Researcher: The target is a bacterial putative restriction endonuclease domain-containing protein: MVEGGIFPPGERAELIDGEILAMTPQGSAHATAVRLTEEALRSAFGPGCDVRVQMPLALDPSSEPEPDVTVVPGSPRDYRDAHPASALLVVEVSDTTLSYDRAQKGSLYARAGLREFWVVNLLDRRLEVHRDPIRQADGHYGWGYRTVEHYASGDSLFPLAAPQSRVAVADLLP

The starting minibinder is: RRERFERARVYRVRSERTGEVVVRVGLQLEDDGERVRITFYSVRRDVSYAKSVPLSIVEDLSEAELARFVFHFFRRVIRENQ

Folding the sequences together gives this model.
Amino acid sequence: MVEGGIFPPGERAELIDGEILAMTPQGSAHATAVRLTEEALRSAFGPGCDVRVQMPLALDPSSEPEPDVTVVPGSPRDYRDAHPASALLVVEVSDTTLSYDRAQKGSLYARAGLREFWVVNLLDRRLEVHRDPIRQADGHYGWGYRTVEHYASGDSLFPLAAPQSRVAVADLLP
Amino acid sequence: RRERFERARVYRVRSERTGEVVVRVGLQLEDDGERVRITFYSVRRDVSYAKSVPLSIVEDLSEAELARFVFHFFRRVIRENQ
Repeated sequence: MVEGGIFPPGERAELIDGEILAMTPQGSAHATAVRLTEEALRSAFGPGCDVRVQMPLALDPSSEPEPDVTVVPGSPRDYRDAHPASALLVVEVSDTTLSYDRAQKGSLYARAGLREFWVVNLLDRRLEVHRDPIRQADGHYGWGYRTVEHYASGDSLFPLAAPQSRVAVADLLP
Repeated sequence: RRERFERARVYRVRSERTGEVVVRVGLQLEDDGERVRITFYSVRRDVSYAKSVPLSIVEDLSEAELARFVFHFFRRVIRENQ
């Protein structure tokens, strides 16, 4: 048995623009929301897409985040030899008001040209939908999303890449 | 190049939640001039872990490649030391 463990159980890391970020160990509500979101998005996007949970997204040579949920085209075997480099939808589940995930990752995803980015906000029990990546001088990496729309737990919406599939916000929340 | 490691190179691992440095990673050439010692220091737990790799693995990496190497090595260390 290895003595003197240096890291808490479950600690993970991401590479973001050349910096290494230690990911917060997730609690049960966060994990539940990830699972609910995975199920809802598998249903919404159907068999022509693969829904990936906390797996690498290789956006550029200096960035490899592990989004809570990522929707990509194709099947799991399509990514056997390389992680996806883009996504139809990226989702982060957040249980705090601290802005590091939103500001840093949102700017990263916008810079990478990802058209739709969701934050499942457990604290306020809402979905925050980011669309239309554009340059923003005050963005963490000089990019952000033109629109950010908030959906309450009683609302539904249609993902950009699954425009005929209604997703109920309540289905994403524990 | 070996001279880039004669003084310790330091990477800071920050908490995604708070932005605070939680681990410092140092890379420094060992006395034999053939290996680079990679030291992982946990700020919160005040403990260290170290491993050595051949200089040849890292000496010609670009800055982006080196950061990615450190990242993957760090992930391996996390897995092995939990």

Modeller: All structures and effects on binding here come from computation, not from measurement.

Researcher: What does T18->V + A67->N + H72->R do to the starting binder?

Modeller: The modelled interface deteriorates. The original residues lie at its fringe: loop residue T18 grazes target Y100, while on the binder's helix A67 grazes target L15 and G18, and H72 target E64. The mutant cannot be placed reliably on the target, and these slight contacts do not explain why.

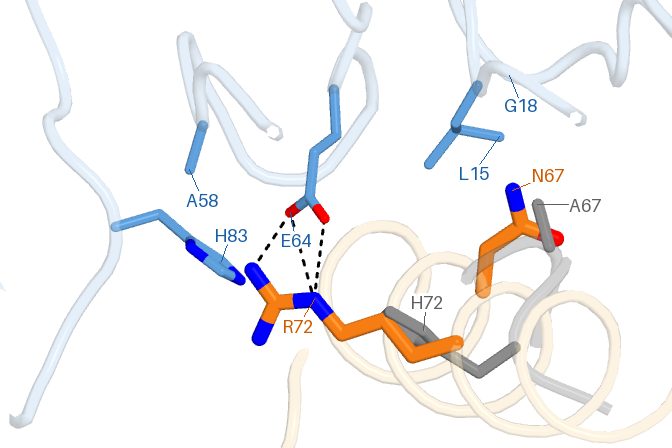
Binder H72->R and A67->N near target L15, G18 and E64, with old side chains gray, new ones orange and target residues blue. Only one of the repeated predictions is pictured each time, with dashes for its possible hydrogen bonds; the text follows the consensus of the predictions, so the two can differ.

Researcher: And A67->Y + R75->H + Q82->Y?

Modeller: That is predicted to be strongly deleterious, with no dependable binding pose. The binder's helical R75 forms salt bridges with target E64 and E66, and its terminal Q82 hydrogen-bonds to the backbone of target E11. A shorter, mostly uncharged histidine probably serves that acidic pair poorly, though any of the three mutations could contribute.

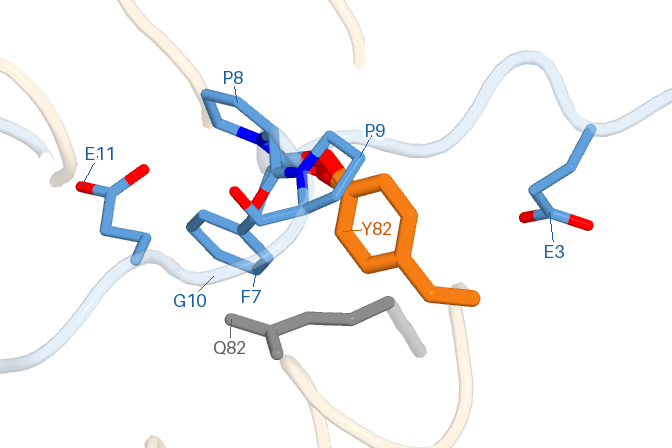
Binder Q82->Y beside target F7, P8, P9 and E11.

Researcher: What about R68->W alone, on the helix?

Modeller: It is predicted to be deleterious. The arginine rests against target L15, hydrogen-bonds to the target backbone at D60 and P61, and pairs with target E64. The mutant's placement is uncertain, but a rigid, bulky indole may not fit where a flexible chain does.

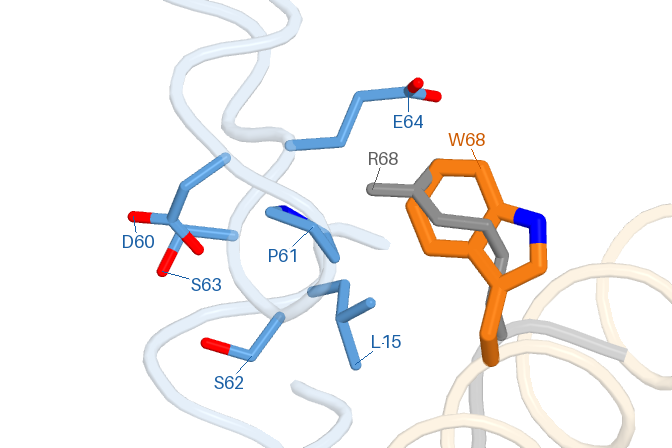
Binder R68->W with target L15, D60, P61 and E64.

Researcher: How does G19->Y + R45->L + F71->I fare?

Modeller: The modelled interface deteriorates, and no trustworthy pose emerges. In the binder's loops, G19 skims target Y100 and R45 leans on target I6. Helical F71 nestles among target A13, E14, L15, I20 and E64, so losing its ring is a plausible cause, although this mutant does not isolate it.

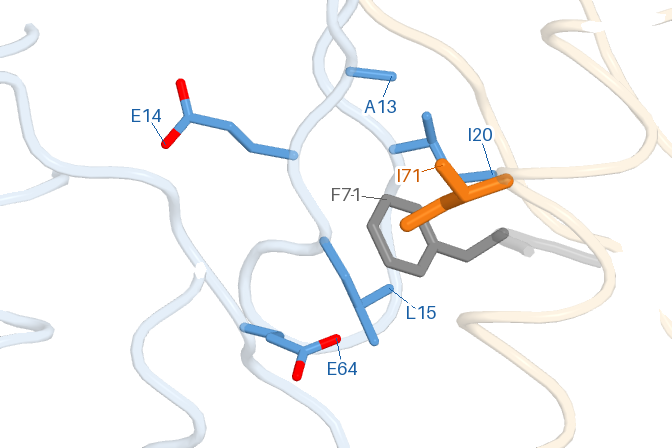
Binder F71->I among target A13, E14, L15, I20 and E64.

Researcher: What happens with R17->K, in the loop after the first strand?

Modeller: It is predicted to be neutral, so the starting design remains the current lead. Lysine keeps the contact with target T96 but loses arginine's hydrogen bond to target T24 and salt bridge with target D95. Binder A67 meanwhile settles against target G18. The lost polar links seem to add little, perhaps because water competes for them.

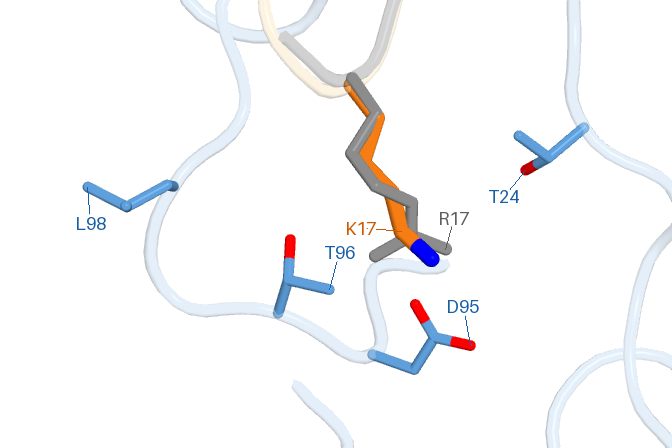
Binder R17->K near target T24, D95 and T96.

Researcher: And R45->Y + S48->L + R68->V?

Modeller: This combination is predicted to be deleterious. On the binder's fourth strand, L48 gains a hold on target I6, but Y45 and V47 lose theirs. V68 still touches target L15, without arginine's polar bonds, and binder V70 leaves target I20. New links from binder R14 to target E19 and binder R17 to target Y100 apparently do not compensate.

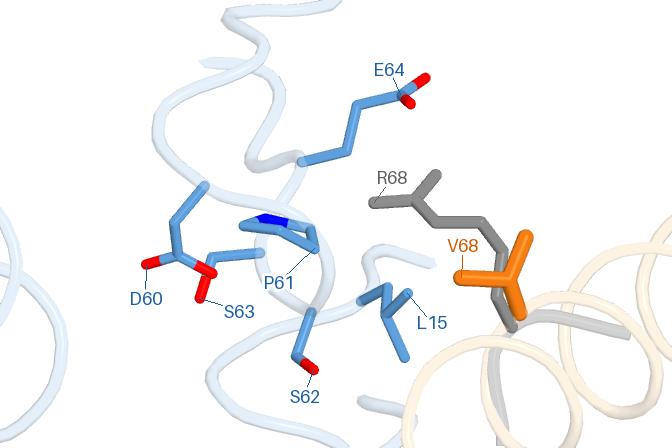
Binder R68->V with target L15, D60, P61 and E64.

Researcher: What of F71->V + H72->A + F74->L, all on the helix?

Modeller: The modelled interface deteriorates sharply, leaving the binder's position unresolved. Binder F74 lies against target F7, A13 and I20, sharing the latter two with F71, whereas H72 is peripheral. Shrinking both rings probably leaves this hydrophobic patch poorly covered.

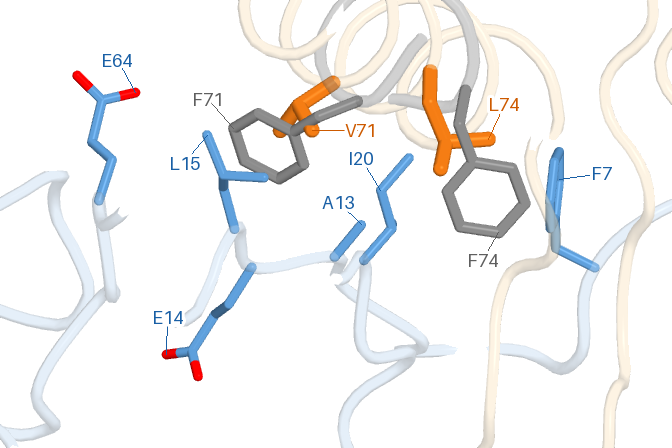
Binder F71->V and F74->L against target F7, A13, L15 and I20.

Researcher: What does E16->P do, just after the first strand?

Modeller: The modelled interface improves, and this mutant becomes the current lead. Glutamate makes a backbone hydrogen bond with target A22 and a salt bridge with target K105, but sits near the target's acidic E14 and D101. Proline gives up both bonds, keeps the contacts with target L21 and M23, and adds target T97 and Y100. Binder V13 also reaches target L21. Less charge repulsion, broader packing and a stiffer loop could all help.

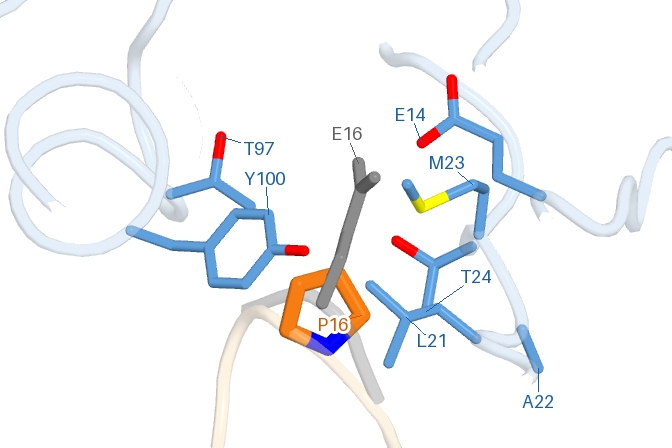
Binder E16->P among target E14, L21, M23, T97 and Y100.

Researcher: With P16 in place, how about R75->K?

Modeller: That is predicted to be beneficial, and it joins the current lead. Both side chains form salt bridges with target E64 and E66, so the contacts do not explain the gain. Lysine's compact charged tip may simply fit the pair better.

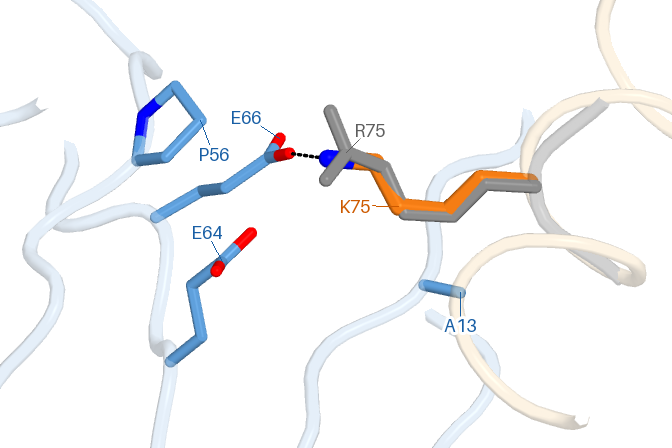
Binder R75->K beside target A13, E64 and E66.

Researcher: And adding R12->P, in the first strand?

Modeller: The modelled interface improves, so P12 is carried forward too. Either residue only brushes target I20, suggesting an indirect effect. Proline restricts the backbone and might steady the stretch where binder R14 makes backbone hydrogen bonds with target I20 and A22.

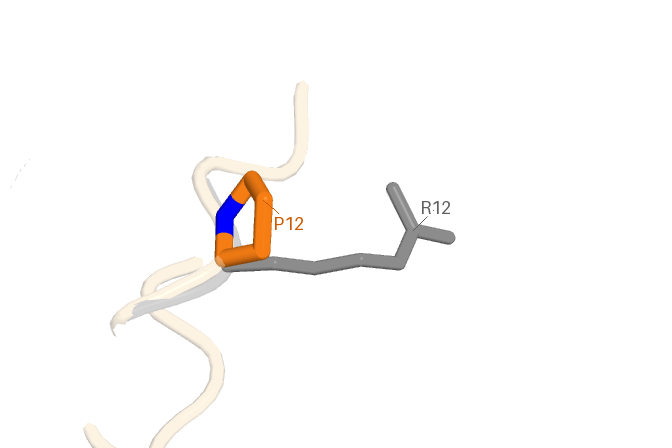
Binder R12->P, with no target residue near enough to be drawn.

Researcher: What does R68->A do on that background?

Modeller: The prediction is neutral, and the current lead keeps arginine. Alanine loses the salt bridge to target E64 and the bonds to the target backbone, retaining only faint contact with target L15 and P61. Those polar links look dispensable here, so their loss alone may not explain the earlier tryptophan and valine mutants.

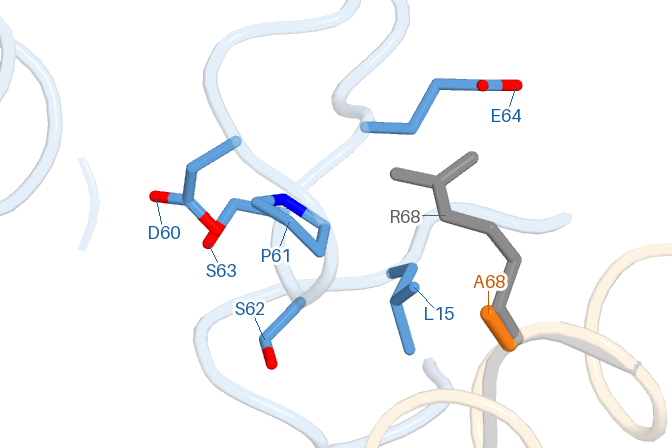
Binder R68->A with target L15, D60, P61 and E64.

Researcher: How about V23->Y + V47->G + I78->M?

Modeller: Together they are predicted to be beneficial, and all three enter the current lead. On the second strand, V23 hardly reaches target F7, whereas tyrosine contacts target F7, E11 and A22 and hydrogen-bonds to E11 and the I6 backbone. Helical M78 keeps isoleucine's contacts with target F7 and E11 and adds R12. G47 largely releases target I6 as binder S42 moves against it, and binder R68 loses its bond to target D60. Fuller packing around target F7 may explain the gain, but no single mutation can take the credit.

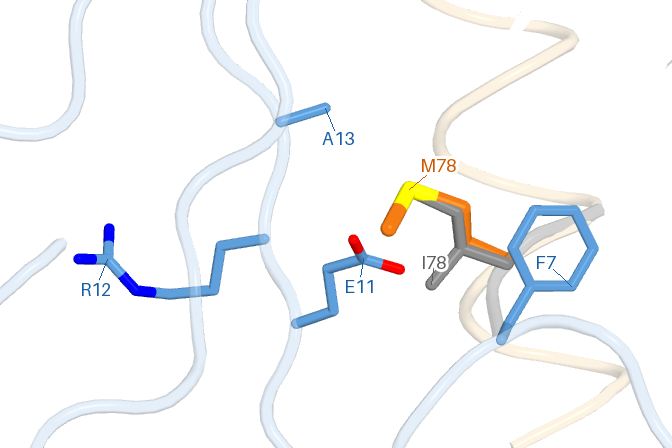
Binder I78->M near target F7, E11, R12 and A13.

Researcher: What follows from F71->H?

Modeller: The modelled interface deteriorates severely, and the binder has no reliable placement. Histidine is aromatic but smaller and more polar than phenylalanine, which probably makes it a poor partner for target A13, L15 and I20.

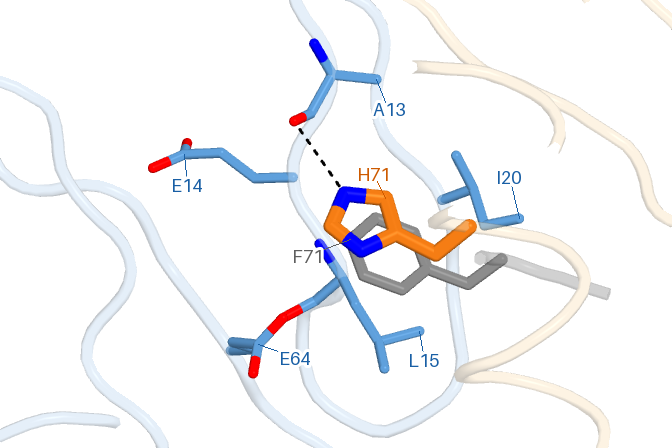
Binder F71->H among target A13, E14, L15, I20 and E64.

Researcher: And V77->A, further along the helix?

Modeller: It is predicted to be neutral, so valine stays. Alanine still touches target F7, and binder F40 now meets that ring too, possibly making up for the lost bulk.

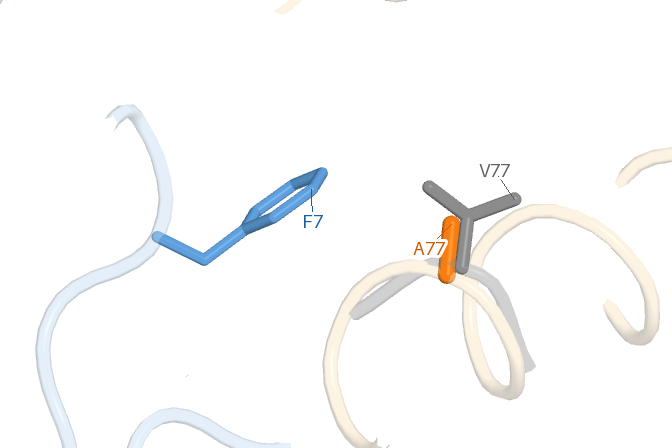
Binder V77->A beside target F7.

Researcher: What does F71->I do by itself in the current lead?

Modeller: It is predicted to be strongly deleterious. Isoleucine retains contact with target A13, E14, L15 and I20 but not E64. Binder H72 gains a hydrogen bond to target E64, and binder F40 touches target F7. With so many neighbours preserved, the likely difference is shape: a branched chain cannot reproduce the fit of a broad, flat ring.

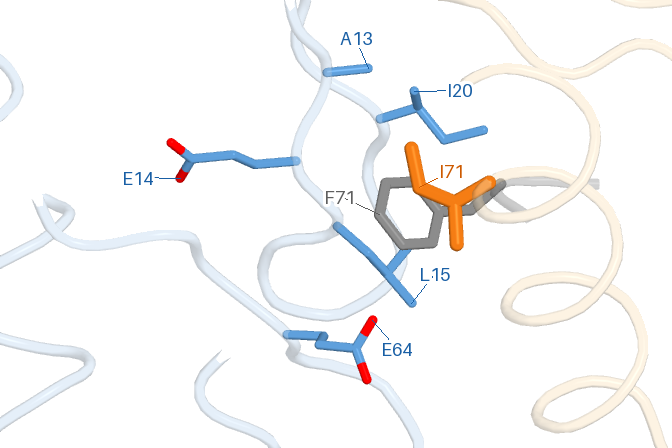
Binder F71->I with target A13, E14, L15, I20 and E64.

Researcher: Which design comes out best overall?

Modeller: The one carrying R12->P + E16->P + V23->Y + V47->G + R75->K + I78->M. Its modelled interface improves greatly over the start and is predicted with confidence. Its sequence is: RRERFERARVYPVRSPRTGEVVYRVGLQLEDDGERVRITFYSVRRDGSYAKSVPLSIVEDLSEAELARFVFHFFKRVMRENQ

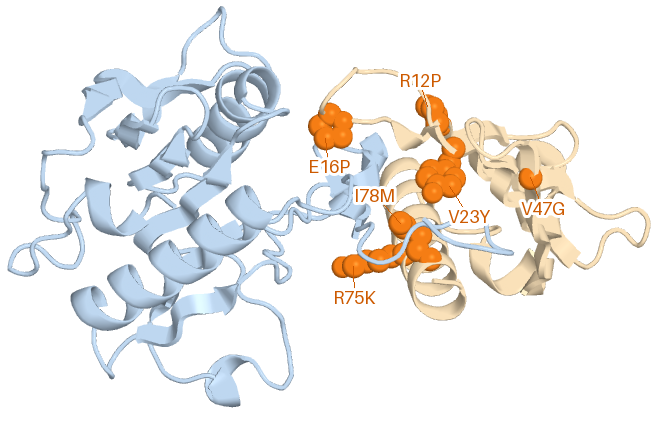
The whole final complex, with the target pale blue, the binder pale orange and side chains that differ from the start as orange spheres.

Researcher: So what does this target want from a binder?

Modeller: The predictions favor a helix that lays F71 and F74 across the target's hydrophobic F7, A13, L15 and I20, beside a strand that pairs through binder R14 with target I20 and A22. They favor a positive residue at binder position 75, lysine over arginine, facing target E64 and E66. Proline is preferred at binder positions 12 and 16, and Y23 and M78 around target F7 are supported as a set with G47.

Binder positions 17, 68 and 77 allow some latitude, accepting lysine, alanine and alanine respectively. The predictions argue against glutamate at binder position 16, tryptophan at 68 and, most clearly, a smaller, branched or polar replacement for the phenylalanine at 71.